An isoleucine on one of the target's helices offers a greasy foothold among lysines, arginines and acidic side chains. The target is a group-specific protein from Bacillales, possibly just one domain of it, and the binder is a nanobody. Every structure and binding outcome here is computed, and none is measured.

Target sequence: MKVESEKALRVKSLSQDILEHLMEDSTSYNHEDLKHVIEMLSRSVSDLATLYTDRECDHETALKGTISKMRISYNVLQYKETSKLVRKQDKYHPQP

Starting nanobody: QVQLVESGGGLAKPGGSLRLSCVATGTIDDFSVLGWYRQAPGKDRELVAEIFGPDFTRYADSVKGRFTISRDDAKNAVYLQMSDLKSEDTAVYYCNIKTLDDDDPGFEFIGYWGQGTRVTVSS

A model of the two together, with the target as the first chain:
């Protein structure tokens, strides 16, 4: 229960992070990257809808999968796939 | 914790093929992102290919149509089939696995890296 609530709250905050990034960002994105993001987010919506329509659904699996897809989407939209594994401090430092 | 061992690097001629393998300790699950990165001398490490779940793949533009990433969960392995190799593919190739940290309140990816396998493409 508590862990499931934490994952659901993270899904909500990731959605806000993505929206804030898009509203601040004037970057022109690669078409294939946008398709990848749209696909990932579309599947995320499907997973969340399943939580609503199927009460026997494994909530942990659906929420964990949603977090992974949204993290991938956010990473793609930041388009800074550097040698660092987690992209936590790379937003404002252009490559040399 | 996850340890990664790459293999399959070596010397190839232009137009040749190599298959890189990466075997992980522990279980690779459907929520992990598996990938190959490369670093040429004097350059930053760059994404080559990644796979999420059973069928979501992404490739660097420079390798599309020539390289294929795949996974074998029964063997805890990820592969990179490289075809039509070019001199600009010369680099150290690193296997990478990103997993969600269930104990982290942010649910960030934790990343694991192999030690690398060298690929050299020359005439």
């Amino acid at each position: 229960m508590k862990v499931e609530s934490e994952k659901a709250l993270r899904v909500k905050s990731l959605s806000q992070d993505i929206l804030e990034h898009l509203m601040e960002d004037s970057t022109s994105y690669n078409h294939e990257d946008l398709k990848h993001v749209i696909e990932m987010l579309s599947r995320s919506v499907s997973d969340l809808a399943t939580l609503y329509t199927d009460r026997e659904c494994d909530h942990e699996t659906a929420l964990k999968g949603t977090i992974s897809k949204m993290r991938i989407s956010y990473n793609v939209l930041q388009y800074k796939e550097t040698s660092k594994l987690v992209r936590k401090q790379d937003k404002y430092h252009p490559q040399p | 914790q996850v340890q990664l061992v790459e293999s399959g690097g070596g010397l190839a001629k232009p137009g040749g093929s190599l298959r890189l393998s990466c075997v992980a300790t522990g279980t690779i699950d459907d929520f992990s992102v598996l990938g190959w990165y490369r670093q040429a001398p004097g350059k930053d490490r760059e994404l080559v290919a990644e796979i999420f779940g059973p069928d979501f793949t992404r490739y660097a533009d420079s390798v599309k149509g020539r390289f294929t990433i795949s996974r074998d969960d029964a063997k805890n392995a990820v592969y990179l089939q490289m075809s039509d190799l070019k001199s600009e593919d010369t680099a150290v190739y690193y296997c990478n696995i990103k997993t969600l940290d269930d104990d982290d309140p942010g649910f960030e990816f934790i990343g694991y890296w192999g030690q690398g396998t060298r690929v050299t493409v020359s005439s």

Numbering runs sequentially along each chain, without an antibody scheme. That isoleucine is target I72, which meets the nanobody's V33, F52 and F109, one from each binding loop (CDR1, CDR2 and CDR3). Mutations are always in the nanobody. Each variant is built on and compared with the template, the best design so far.

## Variant 1

Is the binder improved by D29S+F107L+E108G?

Result: It appears not; predicted binding worsens. In the template, D29 in CDR1 forms a salt bridge with target K64. In CDR3, F107 rests on target E6, K7, R10 and I67, while E108 pairs with target R10 and R71. The variant has no reliable pose, plausibly because it gives up two acids and an aromatic ring facing a basic surface.

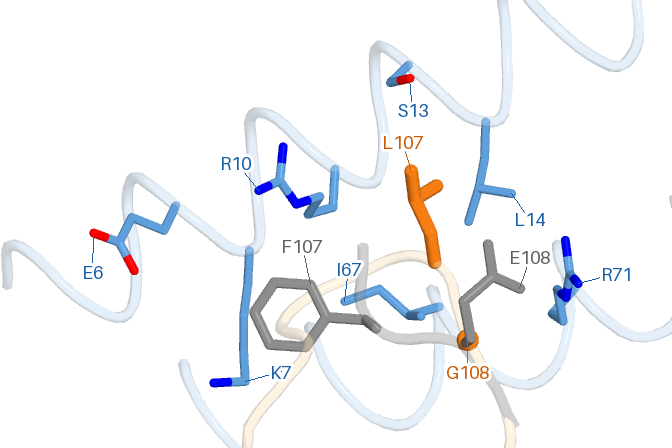
F107L and E108G near target K7, R10, I67 and R71, with old side chains gray, new ones orange and target residues blue. These views use one predicted model apiece and draw its polar contacts as dashes; some don't hold up in repeat predictions, and the text doesn't count them.

## Variant 2

Does N96M+F107Y+G111T disrupt association with the target?

Result: No, predicted association is about the same. Among these CDR3 positions, 96 makes no steady contact either way, and T111 only grazes target Q89. Y107 keeps the ring against target K7, R10 and I67, though not E6. The pose shifts, D29 loses its salt bridge, and the template stays.

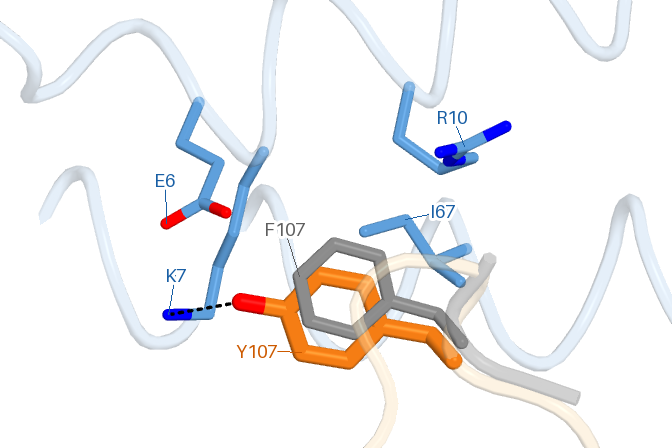
F107Y beside target E6, K7, R10 and I67.

## Variant 3

True or false: with R58W+L100E, the binder is expected to bind less well than the template.

Result: True, far less well. R58 in CDR2 pairs with target D33 and lies against H36 and V76, while L100 in CDR3 nestles against target K64, I67 and S68. No convincing pose emerges. Tryptophan cannot replace the salt bridge and glutamate brings charge to a partly greasy contact, so either could be responsible.

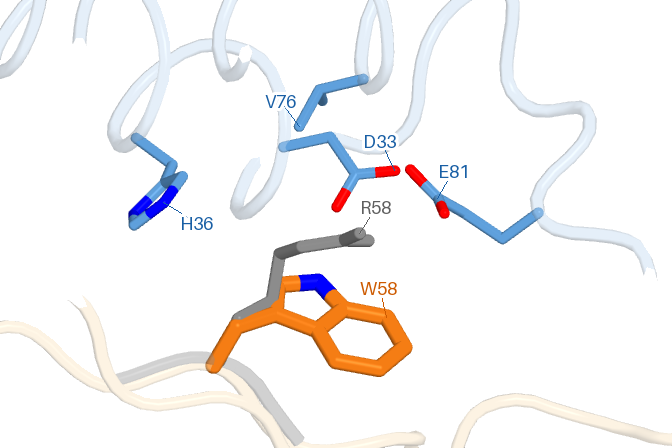
R58W laid onto the template's pose, near target D33, H36 and V76.

## Variant 4

What is the predicted binding consequence of R58Y+F109L?

Result: Decline. Tyrosine removes the charge that R58 offers target D33. Leucine replaces the CDR3 ring that covers target S68, R71 and I72, and may fill that space poorly. With no dependable pose, these explanations remain inferences.

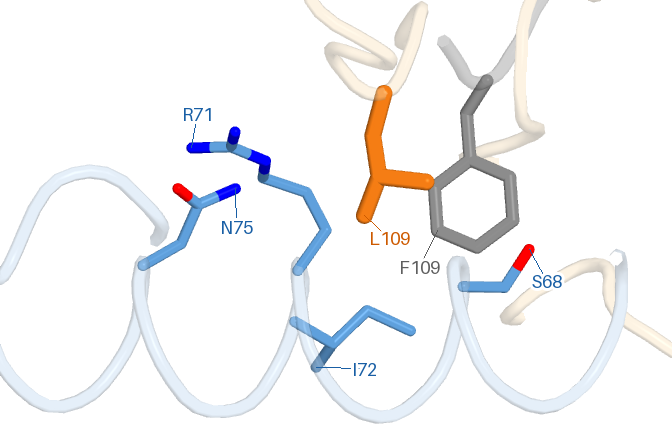
F109L beside target S68, R71 and I72.

## Variant 5

Does F52Y+F56W weaken binding?

Result: No, it is predicted to strengthen it. Both positions lie in CDR2. Y52 retains the phenylalanine's contacts with target S68, K69 and I72, adds M40, and hydrogen-bonds to S68. W56 still covers target E39 and M40, exchanges R43 for H36 and I72, and hydrogen-bonds to the H36 backbone.

Rings that also carry a hydrogen-bond donor seem suited to this greasy patch with polar edges. The pose shifts, costing F31 its backbone bond to target S68. This variant becomes the template.

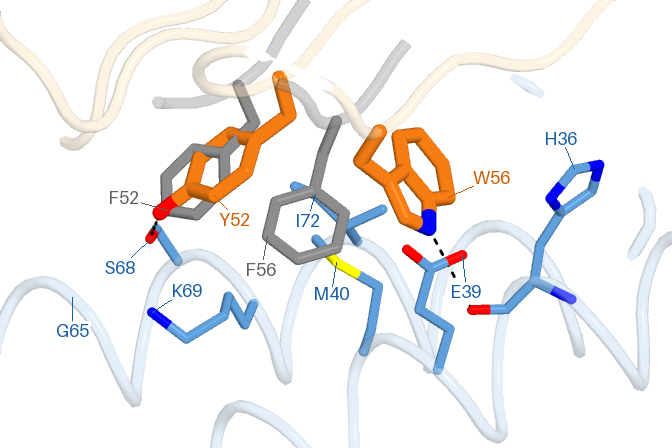
F52Y and F56W among target H36, M40, S68 and I72.

## Variant 6

Should I expect R58K+G106N+Y112F to leave binding intact, or change it?

Result: Expect a change for the worse. K58 preserves the salt bridge with target D33 but loses V76. In CDR3, N106 keeps the backbone bond to target R10, while F112 gives up the tyrosine's contact with target Q89. Y52 also loses its bond to target S68, although F31 regains one. Several small losses may add up.

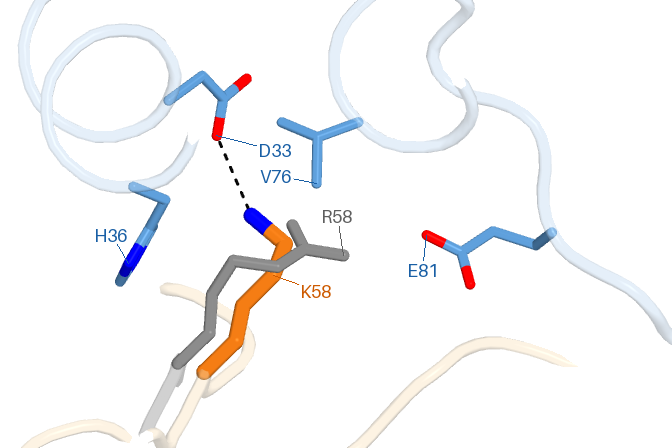
R58K near target D33, H36 and V76.

## Variant 7

Is the binder improved by Y52K+D55E+D104V?

Result: It appears not; predicted binding worsens sharply, and no pose is trustworthy. Lysine replaces the ring on target M40 and I72 and brings positive charge toward target K69, a likely liability. D55E lengthens the CDR2 acid that pairs with target R43 but sits near E39. D104, in CDR3, has no steady contact to lose.

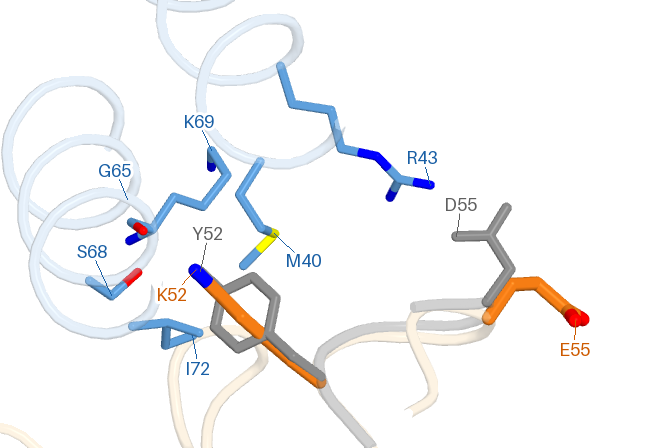
Y52K and D55E laid onto the template's pose, near target M40, R43, K69 and I72.

## Variant 8

Does F31W+D101N disrupt association with the target?

Result: Yes, severely, according to the prediction. F31 in CDR1 lies on target T61, K64 and G65, whereas W31 touches K69 instead. The larger ring may not fit the original spot: the pose moves and Y52 loses hold of target S68. Position 101 in CDR3 makes no steady contact in either form.

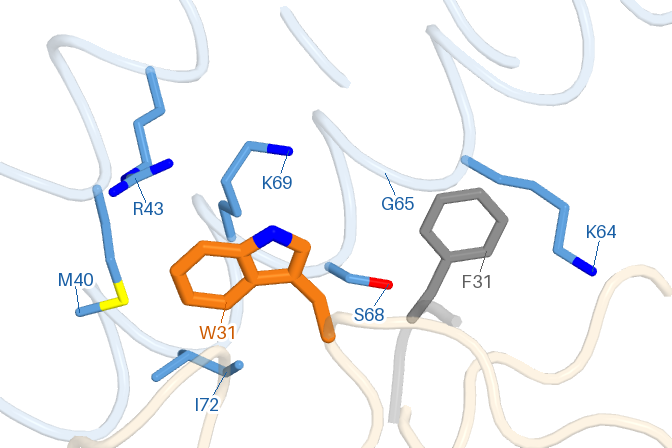
F31W near target K64, G65 and K69.

## Variant 9

True or false: with W56A+E108G+I110E, predicted binding falls below the template's.

Result: True. Alanine only brushes target E39, M40 and R43, abandoning the tryptophan's broad packing and its bond to the H36 backbone. In this template, E108 and I110 of CDR3 touch the target only lightly, so the missing ring is the likeliest cause. As the pose shifts, Y52 also loses target M40 and its bond to S68.

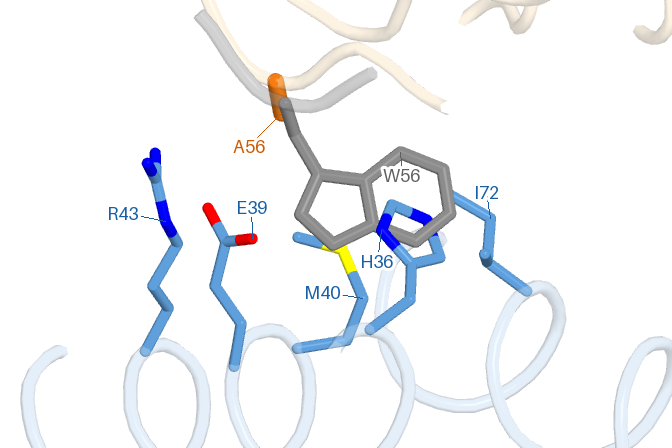
W56A near target H36, E39, M40 and I72.

## Variant 10

What is the predicted binding consequence of Y52F+R58P+F109V?

Result: Decline, and a steep one, with no credible pose. Y52F removes the hydroxyl that bonds to target S68. Proline forfeits the pairing with target D33 and may distort the backbone, while valine is probably too small to cover target S68, R71 and I72 as F109 does.

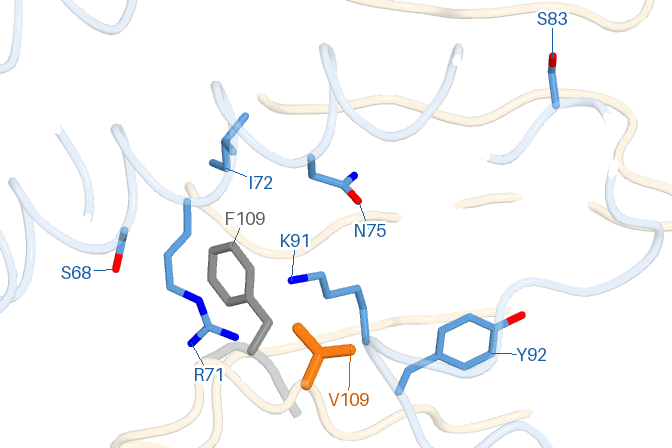
F109V beside target S68, R71 and I72.

## Variant 11

Does D55N+D103E+F107Y weaken binding?

Result: No, predicted binding looks unaffected. N55 gives up the salt bridge with target R43 but also escapes the like charge of target E39, and the two effects may cancel. Position 103 in CDR3 still has no steady partner. The pose shifts, Y107 again rests on target K7, R10 and I67, and the template stays.

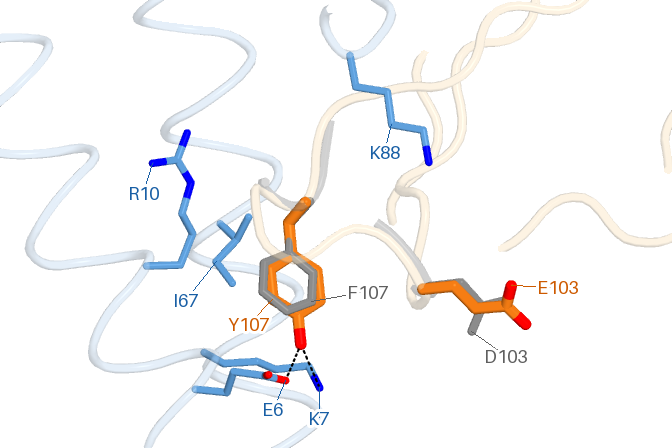
F107Y and D103E, with target K7, R10, I67 and K88.

## Variant 12

Should I expect R58A+F109V+Y112L to leave binding intact, or change it?

Result: Expect it to become much worse. The mutations shrink the side chains facing target D33, I72 and Q89, respectively, and no pose can be trusted. As in variants 4 and 10, R58 and F109 change together, so their contributions cannot be separated.

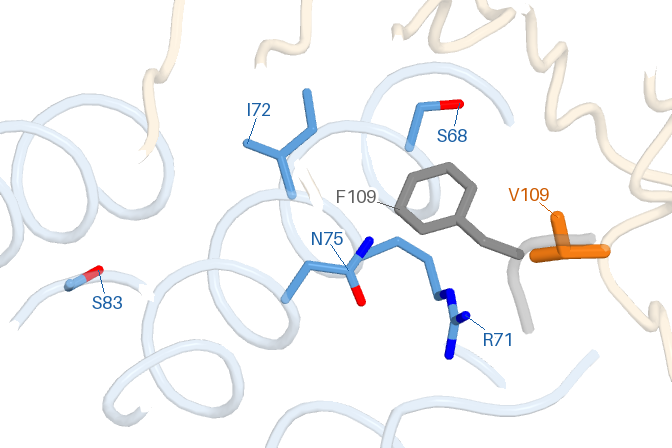
F109V near target S68, R71, I72 and N75.

## Variant 13

Is the binder improved by V33L+P54D+L100M?

Result: It appears so; predicted binding improves. L33 in CDR1 touches target I72 as valine does, and M100 keeps the leucine's contacts with target K64, I67 and S68. Position 54 in CDR2 has no steady contact before or after. The longer hydrophobic side chains may fit the shifted pose more snugly, but the contacts do not explain the gain. This variant becomes the template.

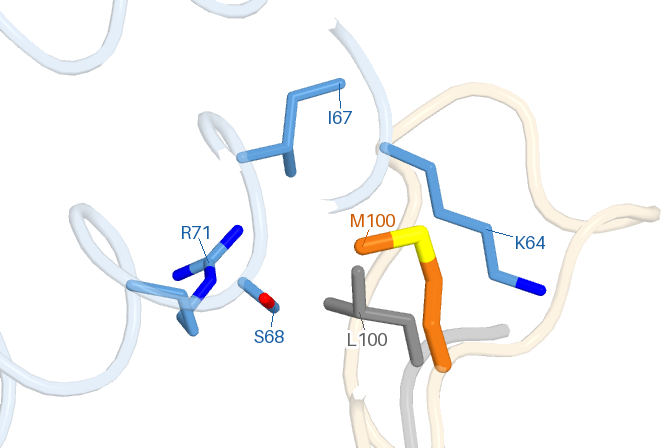
L100M beside target K64, I67 and S68.

## Variant 14

Does D30S+D102E+G106Q disrupt association with the target?

Result: No, it is predicted to promote association. In CDR3, D102 pairs with target K64 alone, whereas the longer E102 reaches K7 too. Q106 keeps the glycine's backbone bond to target R10 and adds side-chain packing against it. Position 30 in CDR1 stays without a steady partner.

In the shifted pose, E108 recovers salt bridges with target R10 and R71. Better coverage of this basic patch probably outweighs the loss of Y52's bond and M100's packing with target S68. This variant becomes the template.

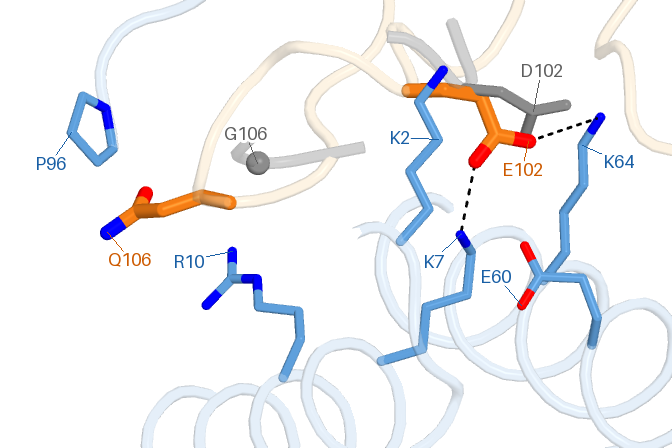
D102E and G106Q near target K7, R10 and K64.

## Variant 15

True or false: with K98N+M100R+I110N, the binder is expected to bind less well than the template.

Result: True, by a wide margin, and the pose is unresolved. All three lie in CDR3. Arginine replaces the methionine on target K64 and I67, plausibly meeting repulsion from the basic patch. I110N swaps out the greasy side chain on target H93, while K98 has no steady target contact.

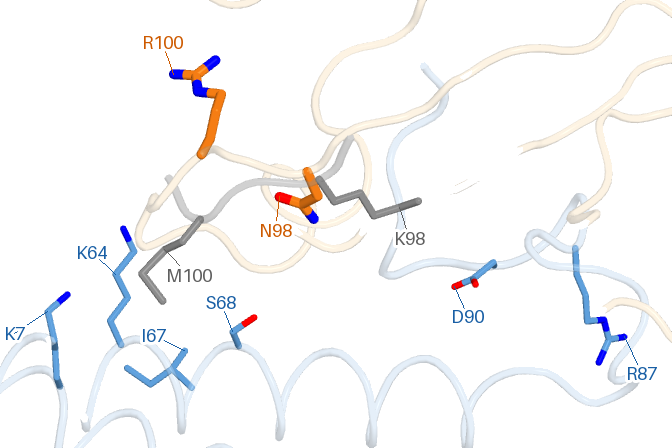
M100R and K98N, with target K7, K64, I67 and R87.

## Variant 16

What is the predicted binding consequence of L33H+Y52S?

Result: Decline, and a large one. H33 still touches target I72, though with a more polar side chain. S52 merely skims target M40, leaving the tyrosine's contacts with S68, K69 and I72 unfilled. The pose moves and D55 loses target R43. New salt bridges, from D54 to target K69 and D104 to target K91, apparently cannot replace the central packing.

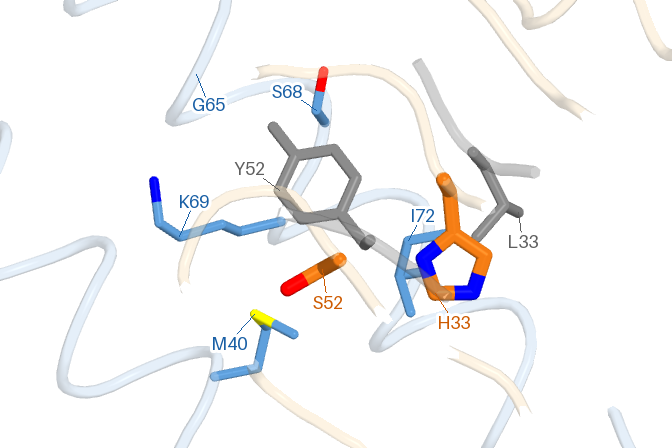
Y52S and L33H near target M40, S68, K69 and I72.

## Variant 17

Does E102D+F107Y+F109W weaken binding?

Result: Yes, it is predicted to. The shorter D102 holds target K64 but loses K7. Y107 adds a hydrogen bond to target E6, and W109 covers the same residues as phenylalanine. Y52 regains its bond to target S68, but the shift separates Q106's side chain from target R10 and I110 from target H93. Since earlier variants tolerate F107Y, the other two mutations are likelier causes.

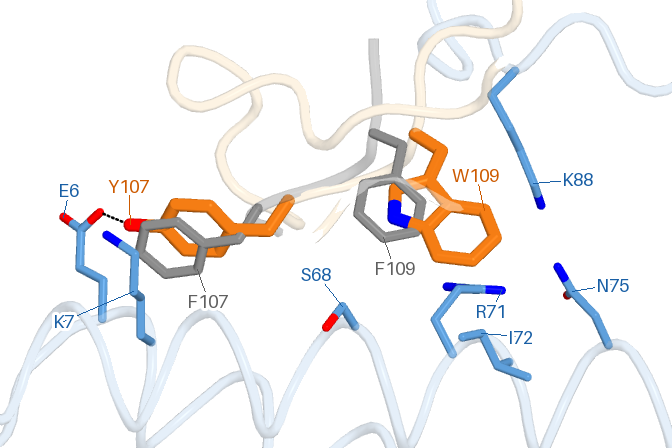
F109W and F107Y near target E6, K7, R71 and I72.

## Variant 18

Should I expect F31Y+W56L+F109W to leave binding intact, or change it?

Result: Expect it to become much worse. Y31 keeps target T61, K64 and G65, and W109 keeps its packing while gaining a backbone bond with target R87. L56 touches target E39, M40 and R43 but loses H36 and I72, and the shift again parts I110 from target H93. Losing the tryptophan at 56 is a plausible cause, though it is not tested alone.

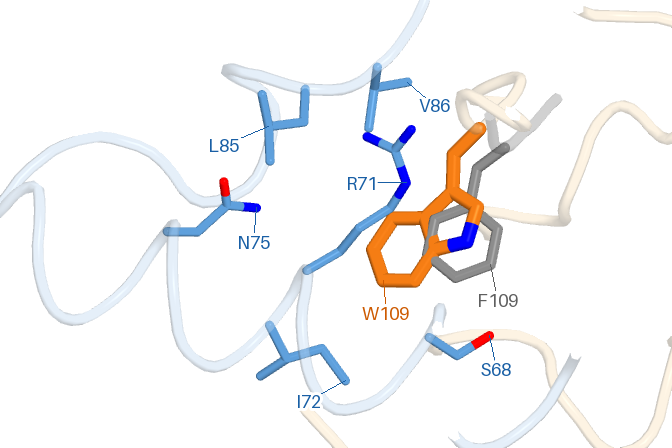
F109W beside target S68, R71, I72 and V86.

## What the target wants

The best design is variant 14, carrying D30S+V33L+F52Y+P54D+F56W+L100M+D102E+G106Q. It is predicted to bind far better than the starting nanobody, with moderate confidence in its interface.

Final nanobody: QVQLVESGGGLAKPGGSLRLSCVATGTIDSFSLLGWYRQAPGKDRELVAEIYGDDWTRYADSVKGRFTISRDDAKNAVYLQMSDLKSEDTAVYYCNIKTMDEDDPQFEFIGYWGQGTRVTVSS

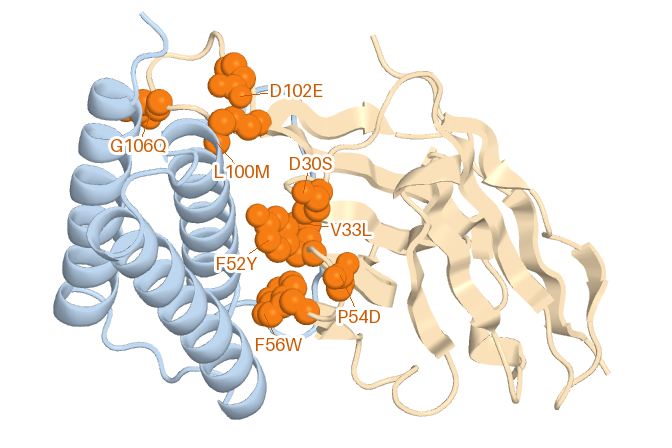
The final complex, with the target pale blue, the binder pale orange and side chains that differ from the start as orange spheres.

Because mutations always come in groups, the preferences at single positions are inferred. The predictions favor hydrophobic cover around target M40 and I72, supplied by the binder's L33, Y52, W56 and F109. They also favor F31 against target T61, K64 and G65, an uncharged, greasy residue such as M100 on target I67, and phenylalanine or tyrosine at 107.

Around this core, they favor acids facing the target's basic K7, R10, K64 and R71: the binder's D29, E108 and the long-reaching E102, with Q106 lying along target R10. Toward target D33, they favor keeping the binder's R58, since every variant replacing it does worse.

The predictions disfavor small side chains at binder positions 52 and 56, positive charge at 52, either charge at 100, and larger rings at 31. At 109, neither smaller side chains nor tryptophan appear in any variant that matches its template.